Side-chain swaps in a nanobody against bacterial acylphosphatase

The target is a bacterial acylphosphatase.

Target sequence: MNDIQAEIIQVYGKVQGVFYRKSTLIEAKKLGLCGWVKNREDGSVQIFAEGSARQLEDLKRWCKKGPAQADVQELISESAPAQFYKSFEIEYSH

Starting nanobody, numbered sequentially like the target: QVQLVESGGGLVQPGGSLRLSCAASGIDFRYDDVGWYRQAPGKQRELVARSEEPNSTFYADSVKGRFTISRDNDKSTVYLQMNSLKPEDTAVYYCNIYWINLPTLTLLESWGQGTQVTVSS

Co-folded model of the target and the binder:
Amino acid sequence: MNDIQAEIIQVYGKVQGVFYRKSTLIEAKKLGLCGWVKNREDGSVQIFAEGSARQLEDLKRWCKKGPAQADVQELISESAPAQFYKSFEIEYSH
Amino acid sequence: QVQLVESGGGLVQPGGSLRLSCAASGIDFRYDDVGWYRQAPGKQRELVARSEEPNSTFYADSVKGRFTISRDNDKSTVYLQMNSLKPEDTAVYYCNIYWINLPTLTLLESWGQGTQVTVSS
Repeated sequence: MNDIQAEIIQVYGKVQGVFYRKSTLIEAKKLGLCGWVKNREDGSVQIFAEGSARQLEDLKRWCKKGPAQADVQELISESAPAQFYKSFEIEYSH
Repeated sequence: QVQLVESGGGLVQPGGSLRLSCAASGIDFRYDDVGWYRQAPGKQRELVARSEEPNSTFYADSVKGRFTISRDNDKSTVYLQMNSLKPEDTAVYYCNIYWINLPTLTLLESWGQGTQVTVSS
């Protein structure tokens, strides 16, 4: 088992309805990360990502920009316990 | 091949209503983002409404409370109910679908040819 780190990332701003989740899925798969992304009721996007420290840093760098139609105002992240997901998926829980 | 066909446009008086339909073929519609955009002469195409599964919807501020997007996934059809229409709603309305091709990790989009909505007295 390779060294796996995990983070919860909260993204605030104009981030829903702009394809943020689908774009995150694409970026996370390109980076080799596993986890999930979902919309929250407060209008933010929440991401759980796990992989190497480098992969997580690269994802967060991308998340600060997001897709072209997004306007990211704030990104907050914190460490989380690894869950060992085997893929990266969009979560559709409300 | 993905094809989108819009219908339901036309000429209507201010305060009136129209219901647009967009029928999709060549794609499994259920988990894709579908929506309506519009483009008035001399303006950029803008988002009007989008439906993201399972029940997330998003509206431009200018149409909130007046327009309602809905979908029938079994018929691969998305609708736009437009109420309380105003002259500034005059535009060509385009149906749009965004979907991910997982083997290539590509976000792809398909558009219809558009349907004209004209709101004038």

All structures and binding changes here were computed, and none was measured in the lab.

The first mutant combined Glu53Met in CDR2 with Ile100Gln in CDR3, and its predicted binding strength was lower than the starting design's. Glu53 had rested against target Tyr92, and Ile100 against target Lys22 and Ile26. The mutant could not be placed reliably on the target, leaving no new contacts to judge either swap by.

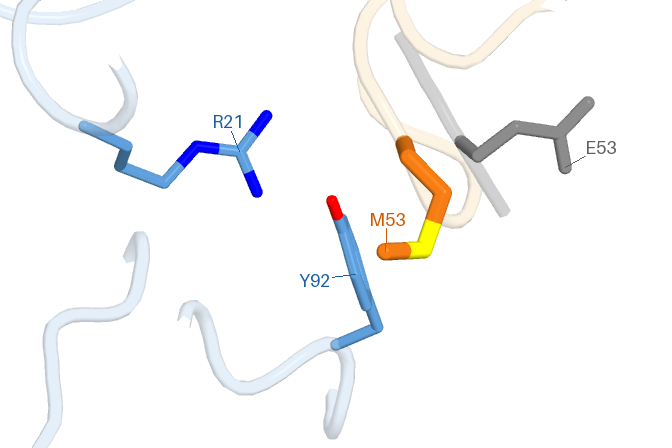
Glu53Met near target Arg21 and Tyr92, overlaid on the earlier pose, with the old side chain gray, the new one orange and target residues blue. Here and below, any dashes link polar atoms that lie close in one sampled model; the text follows the consensus of the predictions, so the two can differ.

Ile100Gln alone appeared detrimental to predicted binding. The pose was again uncertain, so this swap was enough to unsettle it. Isoleucine offered a branched hydrocarbon to target Ile26 and the carbon stem of Lys22, where a polar amide was probably a poor substitute. The starting design remained the incumbent.

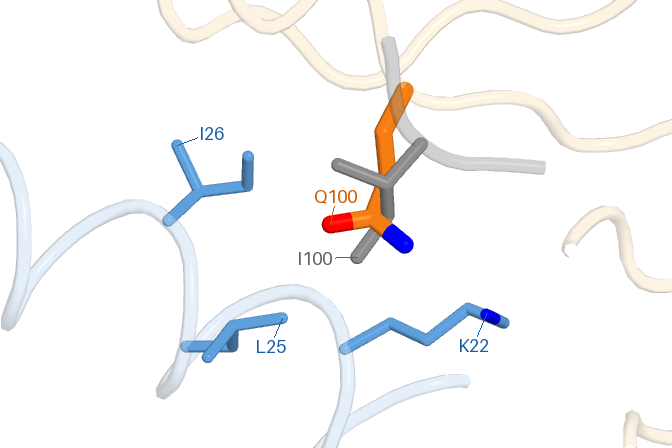
Ile100Gln with target Lys22, Leu25 and Ile26.

What Asp32Glu in CDR1 did to modelled binding was improve it. Aspartate had only grazed target Lys22, while glutamate, one carbon longer, formed a salt bridge with it. Binder Asp33 also bridged to that lysine, Glu53 gained a backbone hydrogen bond to target Arg21, and Ile100 reached target Leu25, although Tyr31 lost its backbone bond to Lys22. The gain may have come from this wider rearrangement as much as from the new ion pair. This mutant became the incumbent.

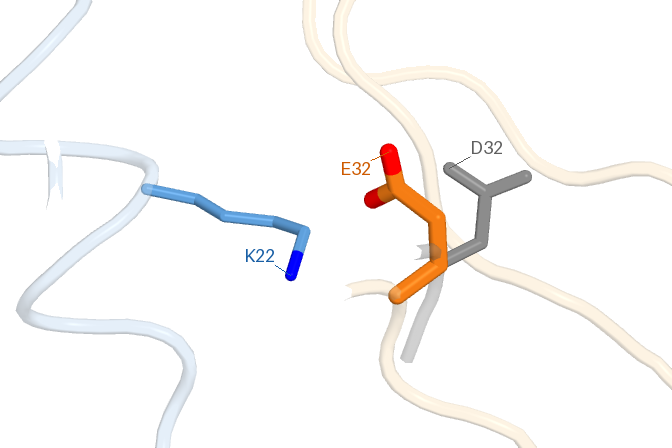
Asp32Glu with target Lys22.

With Leu105Lys in CDR3, predicted binding fell sharply. Leucine had lain against target Lys29 and Lys30, and the mutant had no dependable pose. Lysine stems make a usable hydrophobic surface, so the swap probably spoiled a good fit while adding a positive charge beside two others.

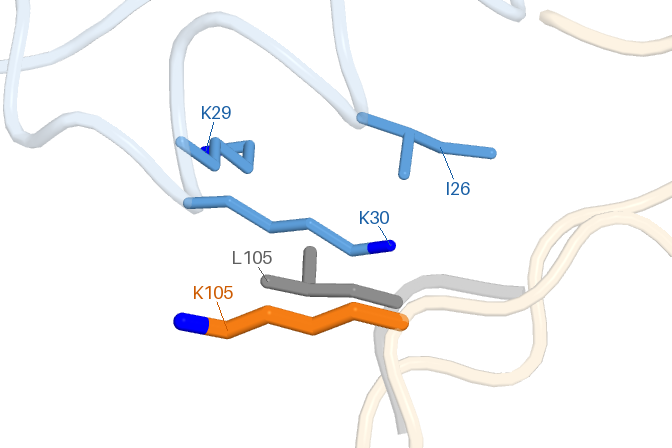
Leu105Lys with target Ile26, Lys29 and Lys30.

The model said Asp33Asn in CDR1 greatly weakened the interface. Asp33 had touched target Phe19 and formed a salt bridge with Lys22, whereas the mutant found no convincing placement. Asparagine is nearly the same size but neutral, which suggested that the charge mattered here.

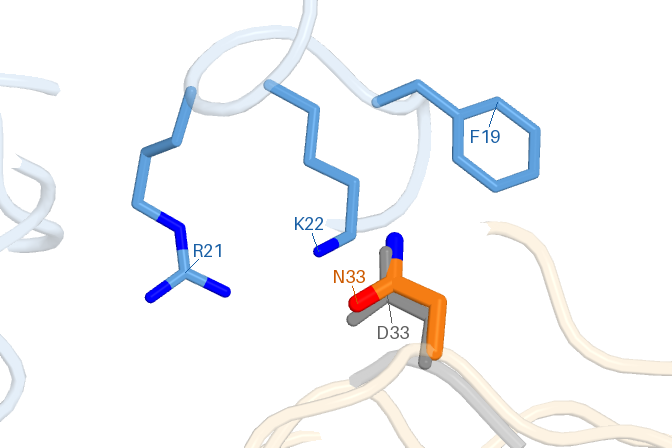
Asp33Asn with target Phe19, Arg21 and Lys22.

Binding strength for Pro54Lys in CDR2 was predicted to be level with the incumbent's. Proline had only brushed target Arg21, Ser93 and His94, and lysine made no lasting contact. A few backbone hydrogen bonds shifted nearby, but there was apparently little to lose, and Pro54 stayed.

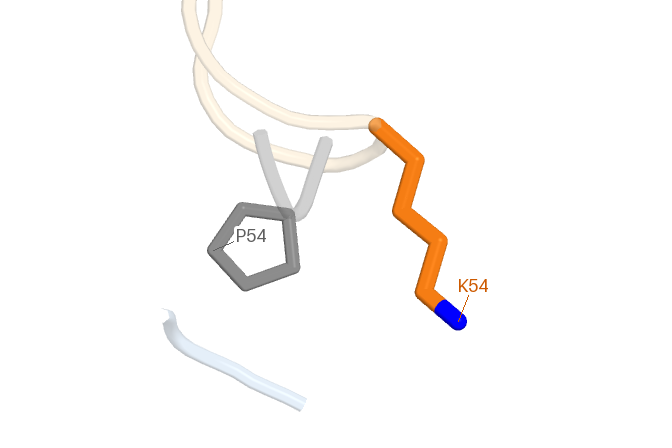
Pro54Lys, with the old binder overlaid on the new pose and no target residue close enough to draw.

Glu53Asp appeared beneficial to computed binding. Glutamate had made a backbone hydrogen bond to target Arg21, while aspartate formed a salt bridge with it and kept the contact with Tyr92. The shorter side chain probably positioned the same charge better. Binder Glu52 also gained a hydrogen bond to target Asn39, though Asp33 lost its bridge to Lys22. Asp53 joined the incumbent.

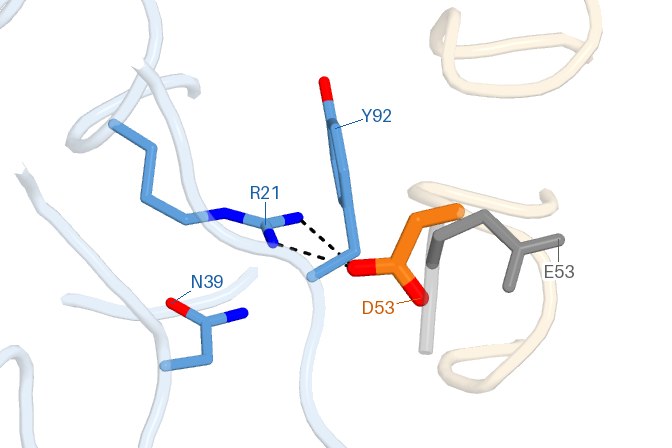
Glu53Asp with target Arg21, Asn39 and Tyr92.

The predicted effect of Leu105Glu was to reduce binding. An acid beside target Lys29 and Lys30 might seem attractive, but glutamate formed no salt bridge and touched only Lys29. Binder Arg50 also lost its hydrogen bond to the backbone of target Gly17, and Leu107 came off target Phe19. With both charges disfavored, position 105 seemed to need a nonpolar fit.

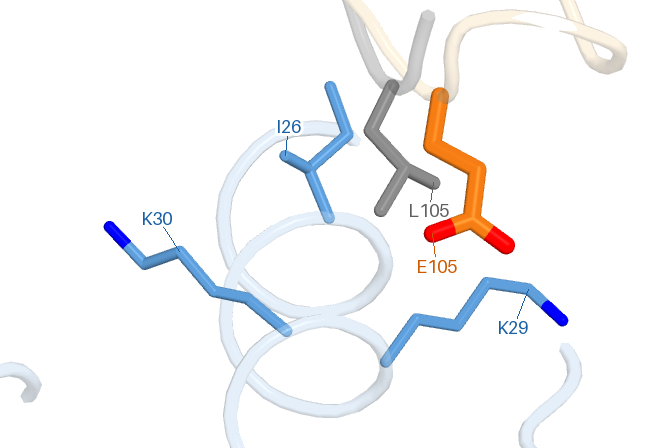
Leu105Glu with target Ile26, Lys29 and Lys30.

For Thr106Arg in CDR3, predicted binding stayed put. Both side chains merely skimmed target Ile26, so this position probably lay too far out for size or charge to count. The swap was not kept.

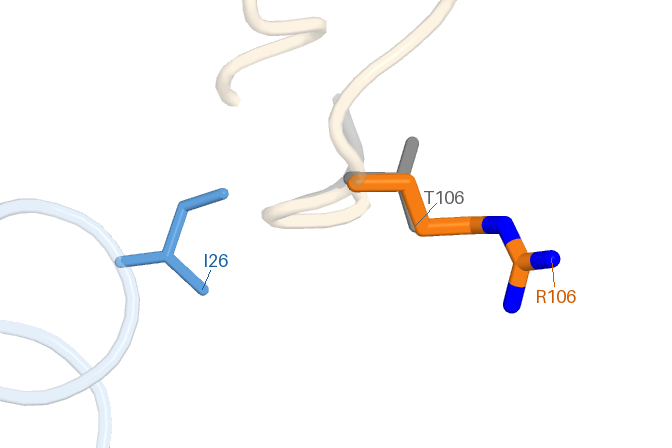
Thr106Arg with target Ile26.

The model said Tyr31Phe in CDR1 left the interface intact. Both residues leaned on target Tyr92 and bonded to it through the backbone. Neither contact needed the hydroxyl, which plausibly explained the tie. Tyr31 stayed.

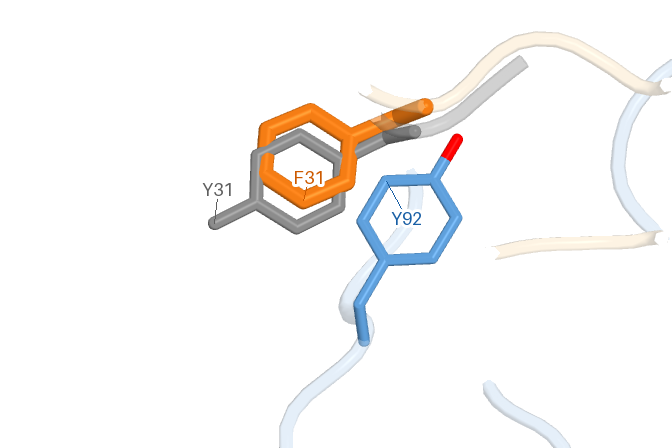
Tyr31Phe with target Tyr92.

Predicted binding strength for Glu32Ala was far higher than the incumbent's. Alanine gave up the salt bridge to target Lys22 and hardly touched it. Its neighbors gained, however: binder Arg30 bridged to target Glu89, and Tyr31 made a backbone hydrogen bond to Lys22 and settled against Leu25. Contacts from Glu52 to target Asn39 and Ile100 to Leu25 were lost. A small neutral residue may have let CDR1 seat better, and the bridge from position 32 was evidently dispensable. Ala32 was carried forward.

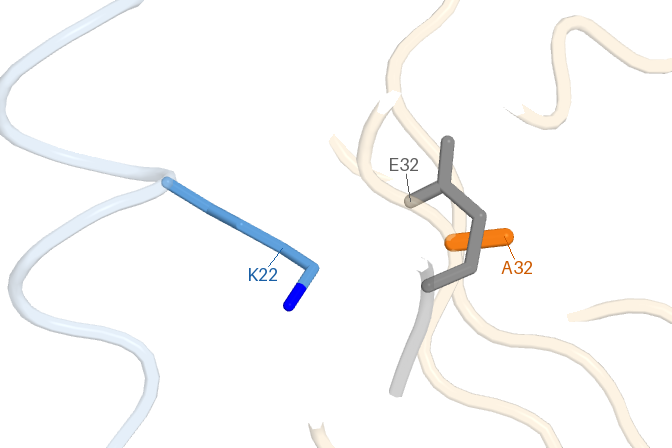
Glu32Ala with target Lys22.

Pro54Asp appeared inconsequential for predicted binding. Aspartate lay against target Tyr92, as proline by then did. Binder Asp53 gained a salt bridge to target Lys22 and a hydrogen bond to Tyr92, but Arg30 lost target Glu89 and Asn55 lost its bond to target His94. These changes may have cancelled, and the incumbent stood.

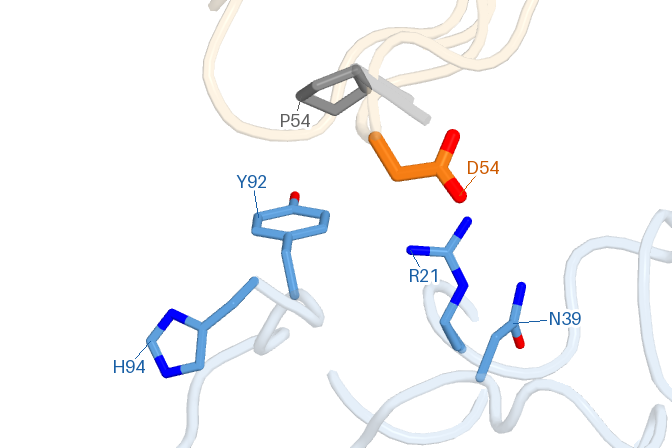
Pro54Asp with target Arg21, Asn39, Tyr92 and His94.

What Glu52Lys and Pro54Ile together did to modelled binding was reduce it greatly. Glu52 had formed a salt bridge with target Arg21, while lysine only grazed Gly17, Arg21 and Lys22. Isoleucine had less contact with target Tyr92 than proline. Reversing a charge beside two basic residues was the likelier culprit, but neither swap was tested alone.

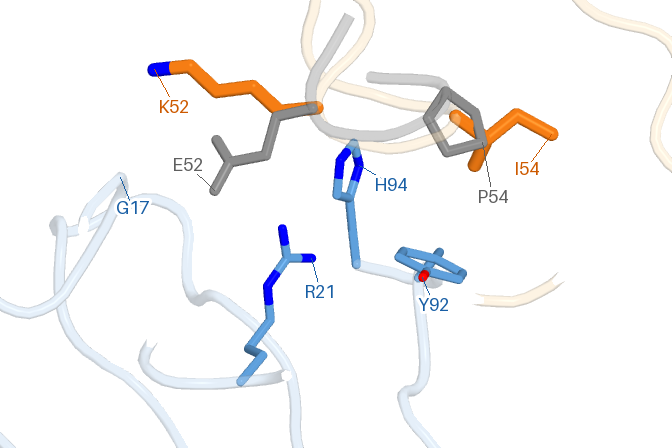
Glu52Lys and Pro54Ile with target Gly17, Arg21, Tyr92 and His94.

With Asn55Phe in CDR2 and Leu107Met in CDR3, computed binding held steady. Phenylalanine traded a hydrogen bond to target His94 for contact along Tyr92, Ser93 and His94. Methionine kept leucine's contact with target Phe19 and added Lys22 and Ile26, while binder Arg30 lost its bridge to target Glu89. Touching more residues brought no net gain, and neither swap was kept.

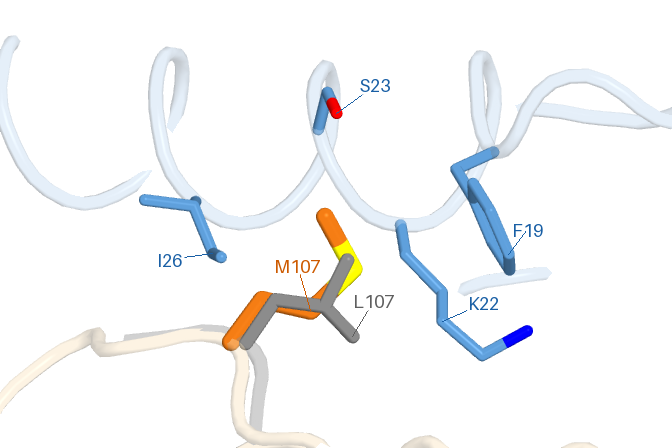
Leu107Met with target Phe19, Lys22, Ser23 and Ile26.

The model said Pro54Asp combined with Ser56Arg in CDR2 strengthened the interface. Asp54 again lay against target Tyr92, with the same gains and losses around it as before. Serine had made no sustained contact, and arginine reached lightly to target Gln16, Gly17 and Asn39. Since Pro54Asp alone had tied with this same incumbent, Arg56 seemed to make the difference, perhaps only in partnership with Asp54. Such faint contacts did not explain why. Both swaps entered the incumbent.

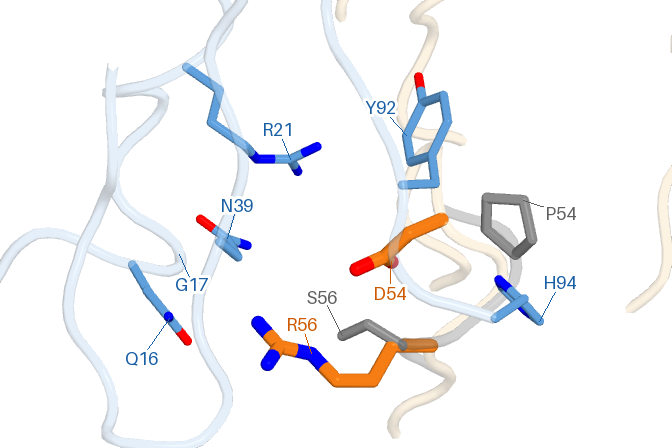
Pro54Asp and Ser56Arg with target Gln16, Gly17, Arg21, Asn39, Tyr92 and His94.

Binding strength for Leu105Tyr was predicted to be far lower than the incumbent's. Tyrosine kept leucine's contact with target Lys29 but lost Lys30. Binder Ile100 also came off target Ile26, and Leu102 off Lys29. The bulky ring probably disturbed the whole CDR3 patch, suggesting that leucine's size and shape mattered along with its lack of charge.

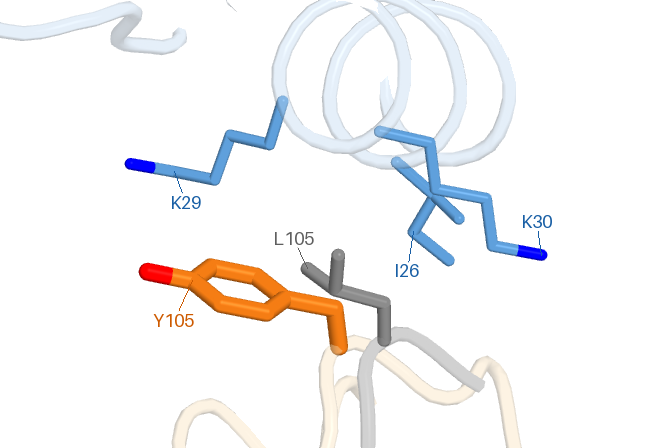
Leu105Tyr with target Ile26, Lys29 and Lys30.

Arg50Leu in CDR2 appeared detrimental to predicted binding. Arginine had only skimmed target Gly17, whereas leucine sat against Gly17 and Phe19, and binder Asp33 and Glu52 gained contacts there too. But binder Tyr31 lost target Leu25, Ile90 and its hydrogen bond to Glu89. A closer fit at one edge apparently cost more at the other, so Arg50 stayed.

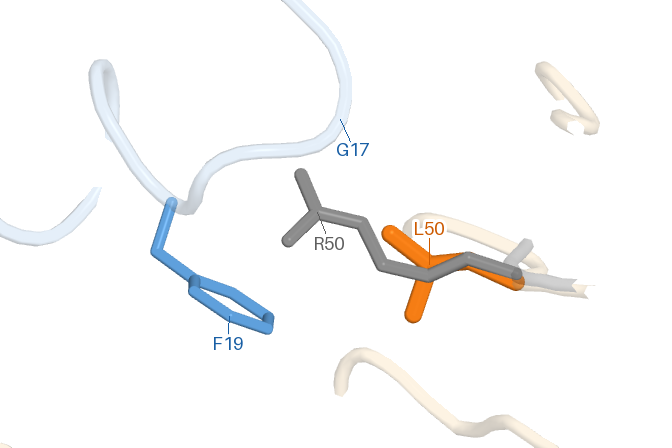
Arg50Leu with target Gly17 and Phe19, the old binder overlaid on the new pose.

The expected effect of Asp33Tyr with Arg56Leu was a large drop in binding. Asp33 had regained its salt bridge to target Lys22, and Arg56 had been brushing target Gln16, Gly17 and Asn39. The mutant gave no trustworthy pose. Losing the acid fitted the Asp33Asn result, though the two swaps could not be separated.

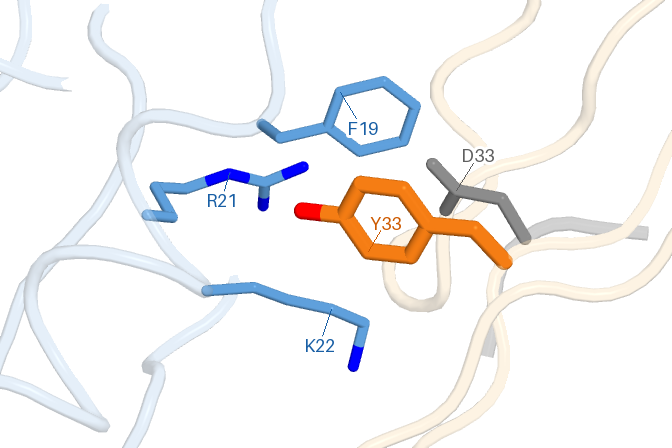
Asp33Tyr with target Phe19, Arg21 and Lys22.

The best design overall carried Asp32Ala, Glu53Asp, Pro54Asp and Ser56Arg relative to the start. It was predicted to bind far better, with a confidently modelled interface.

Final sequence: QVQLVESGGGLVQPGGSLRLSCAASGIDFRYADVGWYRQAPGKQRELVARSEDDNRTFYADSVKGRFTISRDNDKSTVYLQMNSLKPEDTAVYYCNIYWINLPTLTLLESWGQGTQVTVSS

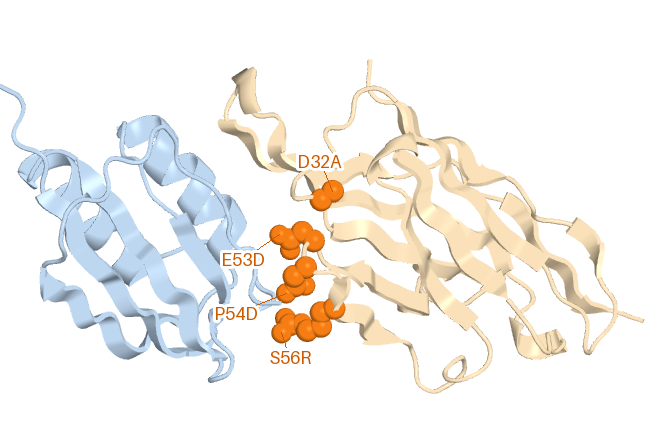
The final complex, with the target pale blue, the binder pale orange and side chains that differ from the start as orange spheres.

The predictions favored a binder that met target Arg21 and Lys22 with short acids: Asp33 for Lys22, and Asp53 for both, with a hydrogen bond to Tyr92 as well. Alanine did best of the residues tried at 32, beside a Tyr31 that reached target Lys22, Leu25, Glu89 and Ile90. Arginine was preferred at 50 and, alongside Asp54, at 56, while 54 and 106 were tolerant of single swaps.

In CDR3 they favored hydrophobic side chains, even against lysines. Binder Tyr98 and Leu107 covered target Phe19, Ile100 met Lys22 and Ile26, Leu102 met Lys29, and Leu105 spanned Lys29 and Lys30. They argued against a polar residue at 100, charge or aromatic bulk at 105, removing the acid at 33 and, less certainly, a positive charge at 52.